# Designing a minibinder against a DUF4258 domain-containing protein

A phenylalanine projects from a loop of the target, a bacterial DUF4258 domain-containing protein, at a site lined with tyrosines and basic residues. The starting design is a helical minibinder of 74 residues. All structures here are computed, and every gain, loss or tie is an estimate rather than a measurement.

Target: MSGTLQRIVRLIGDKKLRVSAHALQKLVNDGILIEPLIDGISGAVLVQDYPDYFKGPAVLVLQIDENGMPIHLVWGLPAAAQEPAVLVTAYRPDPSRWTDHFSRRIVK

Starting binder: MTKEELIEKLAKLIENEYGKNPKKAYKSAEAQIETAEDSPDSAEDMAIGSSSDEDELSPGMAEIVKEIKEYLAQ

Folding the sequences together gives this model.
């Protein structure tokens, strides 16, 4: 398991999280409830680790919404403070671009 | 502009504005552009990252985000 993801799961369990304004708007626009995703973070599947991302460590994860549909989320940590956990962005993965149950990008 | 040229341009901006070594800057640029390919609306989100909601994009980053979106619209 990614060290960044482990820290994010721990921070969210301690209620040390922030949802970015842009990510929240995308979730609202798509009719996606944030609270089940927060509650389910321990079940998130790591898709990509970005430990050296210039805005701070981040991970792309796969989570499942209340209707059983896949959602990709980028969670991150601020570079200096290393808390709170931040939901950077979220989107529904395009099935034409992903394989392995939305966990691996198709390279063309 | 090719995807590789965009990655190189963004990597140079990251190196210069955030003081990252070339290898880490390049990896960050790849991640940002690949995420934008997966979700074009996420290009700005990745540029903001885990920063405060009050942070604004630098003029250079705002321009490159626009260029990324133009590339994706082709």
């Amino acid at each position: 398991m990614s060290g960044t993801l482990q820290r994010i799961v721990r921070l969210i369990g301690d209620k040390k999280l922030r949802v970015s304004a842009h990510a929240l708007q995308k979730l609202v626009n798509d009719g996606i409830l944030i609270e089940p995703l927060i509650d389910g973070i321990s079940g998130a599947v790591l898709v990509q680790d970005y430990p050296d991302y210039f805005k701070g460590p981040a991970v792309l994860v796969l989570q499942i919404d209340e209707n059983g549909m896949p959602i990709h989320l980028v969670w991150g940590l601020p570079a200096a403070a290393q808390e709170p956990a931040v939901l950077v962005t979220a989107y529904r993965p395009d099935p034409s671009r992903w394989t392995d149950h939305f966990s691996r990008r198709i390279v063309k | 502009m090719t995807k590789e040229e965009l990655i190189e341009k963004l990597a140079k901006l990251i190196e210069n504005e955030y003081g990252k070594n070339p290898k880490k800057a390049y990896k960050s640029a790849e991640a940002q552009i690949e995420t934008a390919e997966d979700s074009p609306d996420s290009a700005e989100d990745m540029a903001i990252g885990s920063s405060s909601d009050e942070d604004e994009l630098s003029p250079g980053m705002a321009e490159i985000v626009k260029e990324i979106k133009e590339y994706l619209a082709q």

Each variant mutates the binder and is compared with the baseline, the best design so far.

## p.Lys24Asn/p.Met46Asp

Binder Lys24 rests on target Asp52, while Met46, in helix 3, lies against target Tyr53 and Val74. What happens with asparagine and aspartate in their places?

Prediction: The pair is harmful. Asn24 hydrogen-bonds to the backbone of Asp52, but Asp46 loses methionine's contacts and only grazes target Val88. A charge probably suits this nonpolar patch poorly.

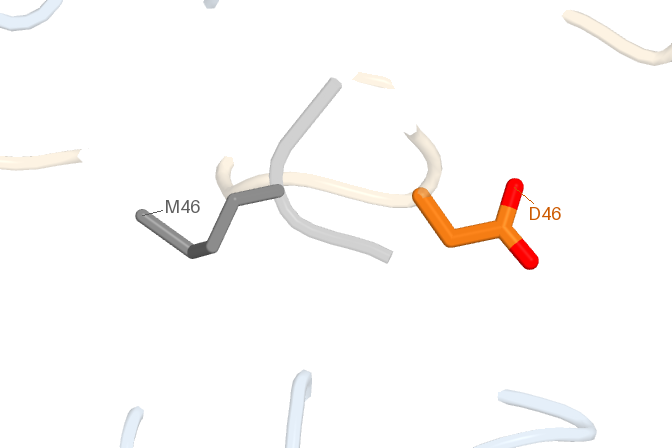
Binder p.Met46Asp, with the old binder laid onto the new pose and no target residue near enough to draw; close-ups show old side chains gray, new ones orange and target residues blue. Here and below, any dashes link polar atoms that lie close in one sampled model; a bond that most other predictions lack is treated as absent in the text.

## p.Thr35Ile/p.Met46Val

Thr35, in the binder's helix 2, only brushes target Tyr50 and Tyr91. How does isoleucine fare there, with valine replacing Met46 beside target Tyr53 and Val74?

Prediction: The combination is helpful and becomes the baseline. Ile35 packs against Tyr50, while Val46 keeps a backbone hydrogen bond to Tyr53 but gives up methionine's packing. Better nonpolar cover for Tyr50 may explain the gain, though either mutation could contribute.

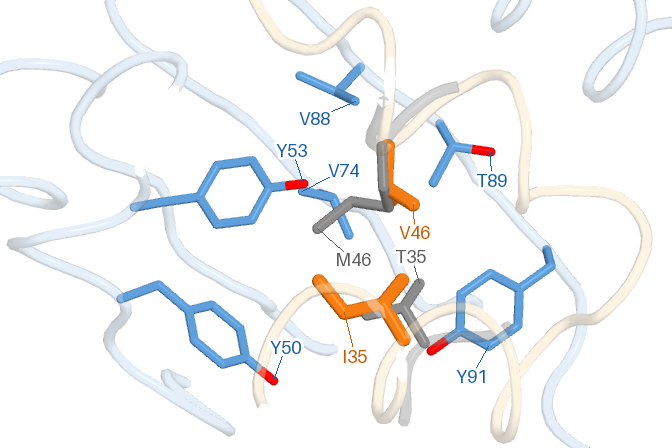
Binder p.Thr35Ile/p.Met46Val among target Tyr50, Tyr53, Val74 and Tyr91.

## p.Glu34Asp/p.Ser42Tyr

Binder Glu34 hydrogen-bonds to target Tyr50 and forms a salt bridge with target Arg105, and Ser42 hydrogen-bonds to target Thr89. What if the acid shortens and the serine becomes tyrosine?

Prediction: This is very harmful. Asp34 loses both polar links. Tyr42 touches target His22, Val88 and Thr89, but neither it nor binder Asp45 now hydrogen-bonds to Thr89. The acid may be too short and the ring too bulky.

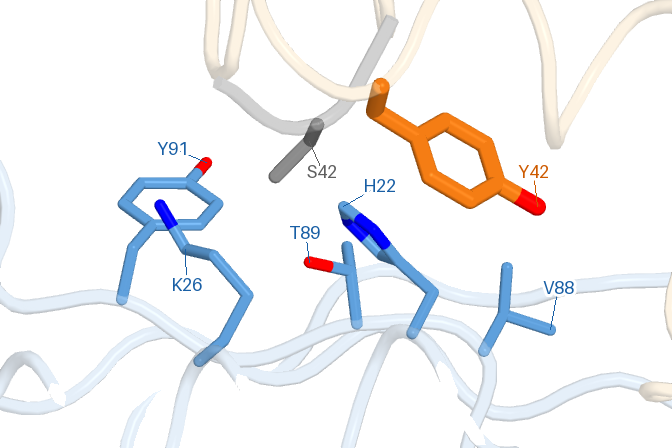
Binder p.Ser42Tyr near target His22, Val88 and Thr89.

## p.Lys24Met/p.Glu37Gln

Binder Lys24 now hardly reaches target Asp52, and Glu37 makes a backbone hydrogen bond to target Arg97. Does swapping these charged residues for methionine and glutamine matter?

Prediction: The changes are harmless but bring no clear gain, so the baseline stays. Met24 rests on Asp52, and Gln37 just skims Arg97. Both positions seem peripheral.

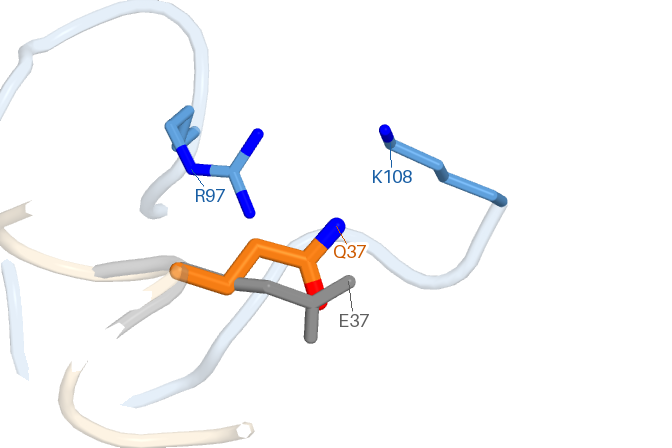
Binder p.Glu37Gln with target Arg97 and Lys108.

## p.Ile14Phe/p.Ser39Asp

Ile14, in the binder's helix 1, touches target Phe54. Ser39, in a loop, hydrogen-bonds to target Lys26 and sits against target Tyr91. How do phenylalanine and aspartate compare?

Prediction: Together they are harmful. Phe14 still meets Phe54 and Asp39 forms a salt bridge with Lys26, but binder Asp38 stops packing on Tyr91. Either larger side chain may disturb the fit; the contacts give no clear explanation.

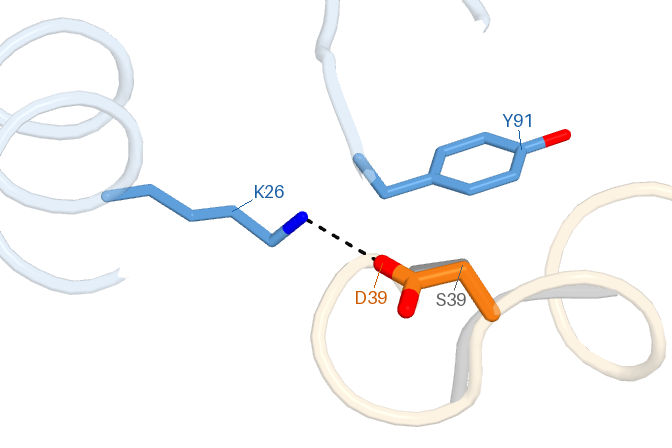
Binder p.Ser39Asp beside target Lys26 and Tyr91.

## p.Asp38Glu/p.Asp45Glu

Binder Asp38 pairs with target Arg97 and Arg105, next to Tyr91 and Trp98. Binder Asp45 touches target His22 and hydrogen-bonds to target Thr89. What does lengthening both acids do?

Prediction: The longer acids are harmful. Glu38 keeps both salt bridges and adds a hydrogen bond to Trp98, while Glu45 trades Thr89 for target Ser20. Binder Glu34 also loses its bond to target Tyr50, suggesting that the extra length unsettles the polar network.

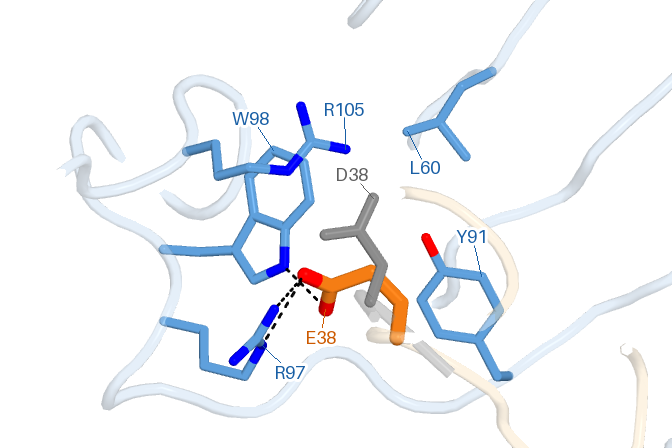
Binder p.Asp38Glu among target Tyr91, Arg97, Trp98 and Arg105.

## p.Ile48His/p.Ser50Gln

Binder Ile48 leans on target His22. Ser50, in the following loop, touches target Leu77, Pro78 and Val86 and hydrogen-bonds to the Leu77 backbone. What comes of histidine at 48 and glutamine at 50?

Prediction: These mutations are helpful, and both enter the baseline. His48 stays against His22. Gln50 reaches further, hydrogen-bonding to the backbone of target Gly56, Pro57 and Leu77, and its own backbone bonds to target Arg18. An amide both donates and accepts hydrogen bonds, which plausibly suits this pocket, although histidine may share the credit.

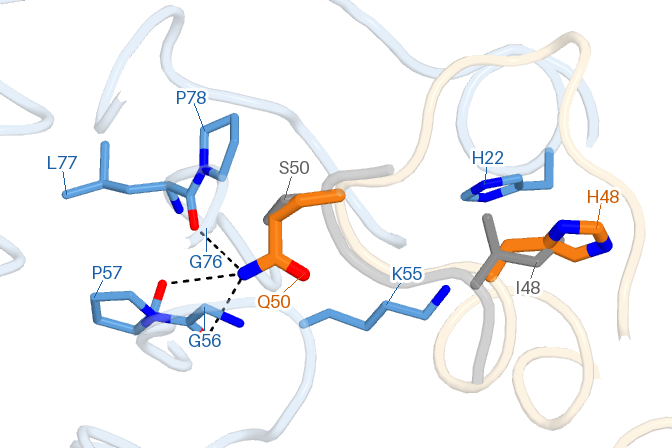
Binder p.Ile48His/p.Ser50Gln with target His22, Gly56, Pro57 and Leu77.

## p.Ile35Val/p.Ser42Leu

Binder Ile35 now contacts target Tyr50 and Val74, and Ser42 still bonds to target Thr89. What if the first shrinks to valine and the second grows to leucine?

Prediction: The effect is severely harmful. The model cannot place the binder with confidence, so the new contacts are unknown. As with tyrosine earlier, position 42 may lack room, though the smaller valine could also cost packing.

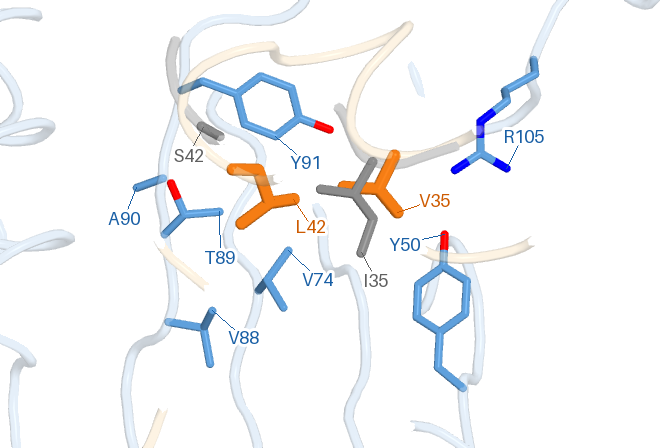
Binder p.Ile35Val/p.Ser42Leu, laid onto the earlier design's pose, near target Tyr50, Val74 and Thr89.

## p.His48Asn/p.Gln50Leu

Binder His48 touches target His22, and Gln50 bonds to the backbone of target Gly56, Pro57 and Leu77. How do asparagine and leucine perform in their places?

Prediction: The exchange is strongly harmful. Asn48 gains a hydrogen bond to His22. Leu50 keeps much of the packing but none of glutamine's hydrogen bonds, so filling the pocket is probably not enough.

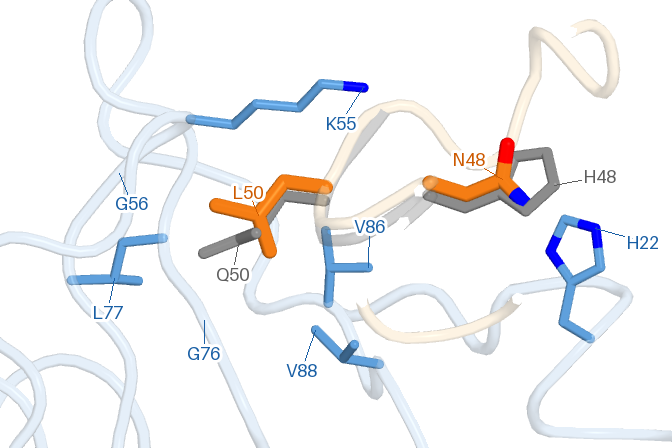
Binder p.His48Asn/p.Gln50Leu with target His22, Gly56, Leu77 and Val86.

## p.Gln32Gly/p.Asp45Ala

Binder Gln32 lies against target Tyr53, while Asp45 touches target His22 and bonds to target Thr89. What follows from trimming them to glycine and alanine?

Prediction: Trimming is harmful. Gly32 scarcely reaches Tyr53, and Ala45 keeps only His22. The lost Thr89 bond may matter, as it may have with glutamate, and glycine could also loosen helix 2.

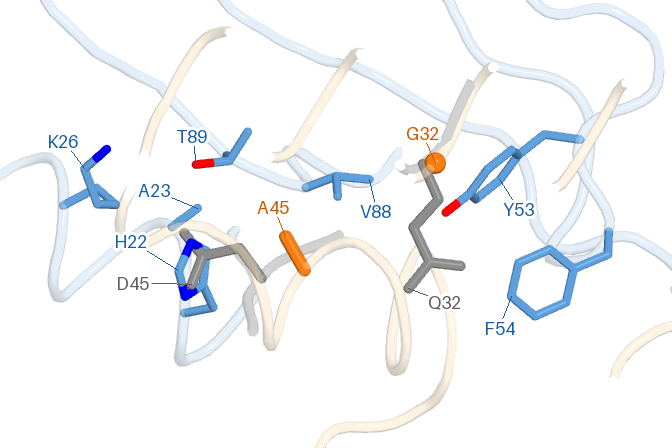
Binder p.Gln32Gly/p.Asp45Ala near target His22, Tyr53 and Thr89.

## p.Glu34Ser/p.Asp38Asn

Binder Glu34 and Asp38 both pair with target Arg105, and Asp38 also pairs with target Arg97. What happens with neutral serine and asparagine?

Prediction: Removing the charges is harmful. Both new residues hydrogen-bond to Arg105, and binder Glu37 picks up a salt bridge to it. That apparently fails to replace the original ion pairs and Glu34's bond to target Tyr50.

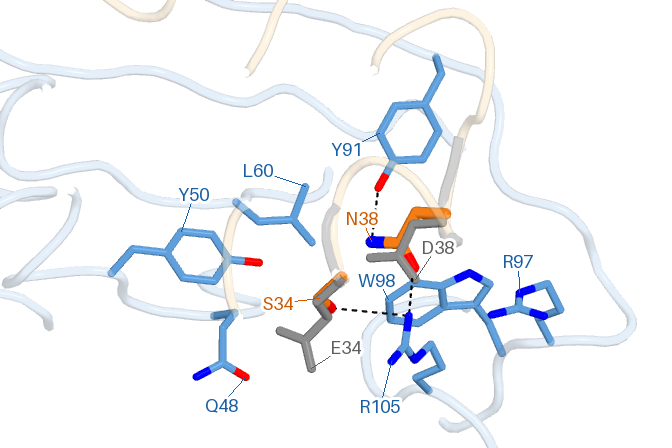
Binder p.Glu34Ser/p.Asp38Asn among target Tyr50, Tyr91, Arg97 and Arg105.

## p.Ile14Arg/p.Ala31Lys

Binder Ile14 meets target Phe54, and Ala31 sits against target Tyr50 and Tyr53. How do arginine and lysine fare beside these rings?

Prediction: They are very harmful. Arg14 still touches Phe54, but Lys31 retains only Tyr50, and binder Ser28 stops packing against Tyr53 and Phe54. Long, charged side chains likely disrupt the close fit around the rings.

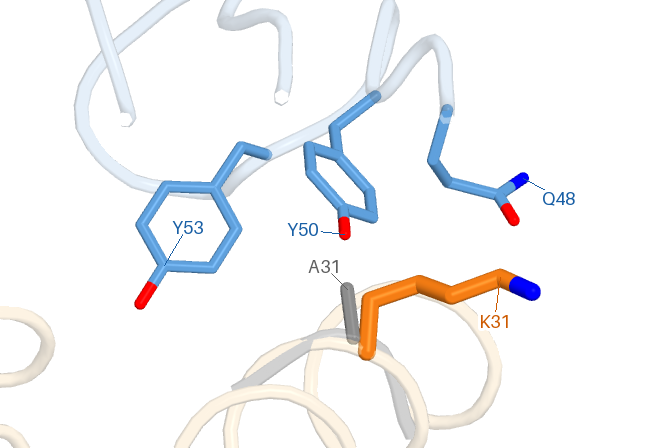
Binder p.Ala31Lys beside target Gln48, Tyr50 and Tyr53.

## p.Tyr18Lys/p.Ser51Gln

Binder Tyr18 packs against target Phe54 and hydrogen-bonds to target Lys55, while binder Ser51 bonds to target Arg18 and Lys55. What do lysine at 18 and glutamine at 51 change?

Prediction: This pair is highly harmful. Gln51 preserves serine's bonds, whereas Lys18 loses Phe54 and the hydrogen bond, leaving a positive charge against Lys55. That makes the lysine the likelier cause, though it is not tested alone.

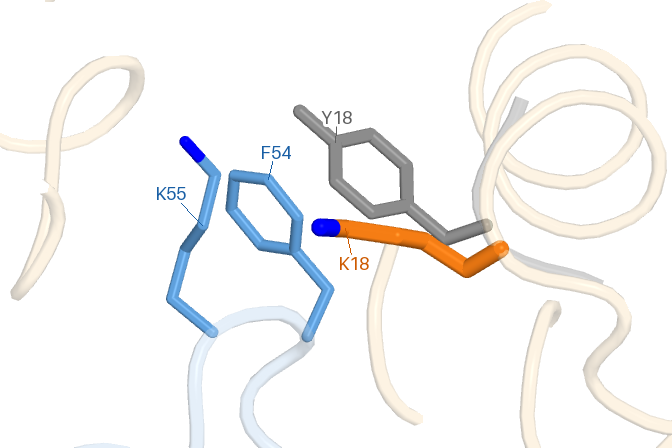
Binder p.Tyr18Lys with target Phe54 and Lys55.

## p.Ile35Glu/p.His48Leu

Binder Ile35 contacts target Tyr50 and Val74, and His48 contacts target His22. What if the first turns acidic and the second becomes leucine?

Prediction: The result is very harmful. Leu48 still touches His22. Glu35 hydrogen-bonds to Tyr50 but leaves Val74, and binder Asp38 loses its salt bridge to target Arg97. An acid may be unwelcome in this partly nonpolar spot, though leucine could also be costly.

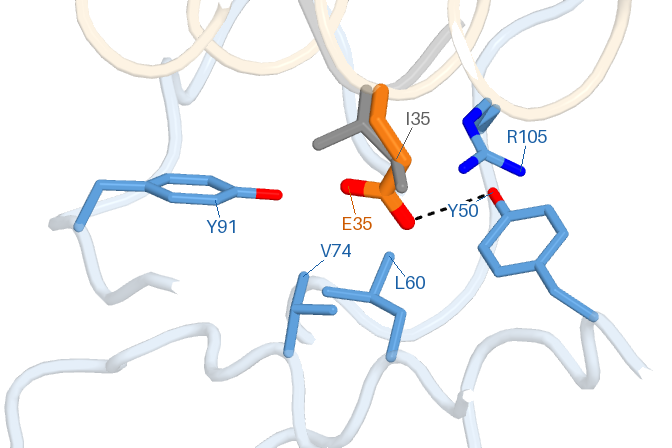
Binder p.Ile35Glu among target Tyr50, Leu60, Val74 and Tyr91.

## p.Ser39Asn/p.Gln50Leu

Binder Ser39 hydrogen-bonds to target Lys26, and Gln50 to the backbone of target Gly56, Pro57 and Leu77. How does asparagine at 39 combine with leucine at 50?

Prediction: The combination is strongly harmful. Asn39 touches target Tyr91 but loses Lys26, and Leu50 cannot replace the amide's bonds. Both variants carrying Leu50 fall steeply, which supports a role for those bonds without proving it.

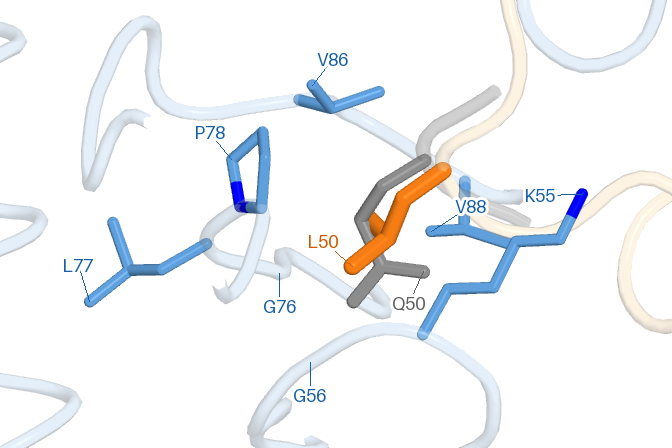
Binder p.Gln50Leu among target Lys55, Gly56, Gly76, Leu77 and Val86.

## p.Ser39Ile/p.His48Leu

Binder Ser39 sits by target Lys26 and Tyr91, and His48 by target His22. What happens when they become isoleucine and leucine?

Prediction: The two are very harmful together. Ile39 keeps Tyr91 but loses the Lys26 bond. Leu48 stays on His22 and adds a backbone bond to target Lys55, while binder Tyr18 loses contact with that lysine. Every replacement of Ser39 is larger and comes in a poorer variant, so size may matter there.

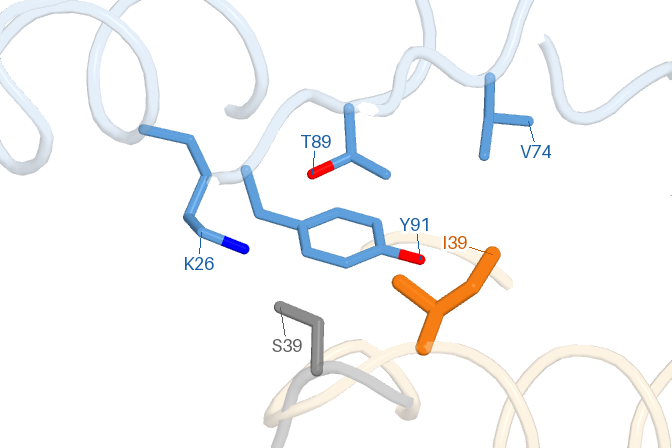
Binder p.Ser39Ile near target Lys26, Thr89 and Tyr91.

## The overall best design

The best design carries p.Thr35Ile/p.Met46Val/p.Ile48His/p.Ser50Gln. It is predicted to be far better than the start, with a confidently modelled interface.

Final binder: MTKEELIEKLAKLIENEYGKNPKKAYKSAEAQIEIAEDSPDSAEDVAHGQSSDEDELSPGMAEIVKEIKEYLAQ

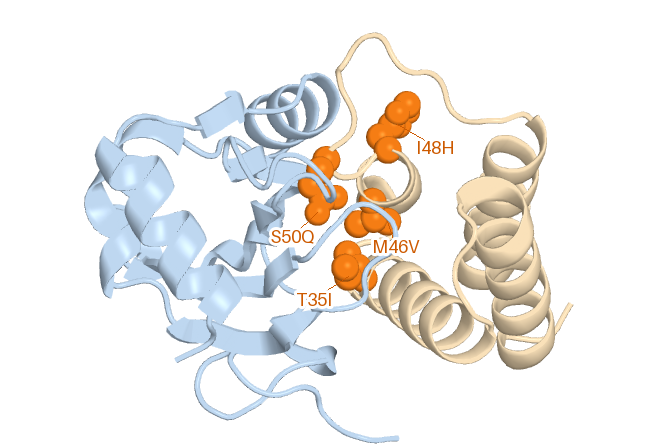
The final complex, with the target pale blue, the binder pale orange and side chains that differ from the start as orange spheres.

## What does this target want from a binder?

Since mutations come in pairs, preferences at single positions remain inferences.

The predictions favor close packing around the target's aromatic rings. Binder Ile14 and Tyr18 cover target Phe54, small Ala31 fits against target Tyr50 and Tyr53, and Ile35 spans target Tyr50 and Val74. Nearby, position 46 does better in the variant with valine than in the one with aspartate.

They also favor polar side chains of the right length. Binder Glu34 and Asp38 meet target Arg105, with Asp38 also reaching Arg97. Small Ser39 bonds to target Lys26, while Ser42 and Asp45 bond to target Thr89. Binder Gln50 satisfies the backbone of target Gly56, Pro57 and Leu77, accompanied by His48 against target His22.

The models argue against positive charges at binder positions 14, 18 and 31, acids at 35 and 46, bulk at 39 and 42, leucine at 48 or 50, and resizing or neutralizing the acids at 34, 38 and 45. Positions 24 and 37 look more forgiving.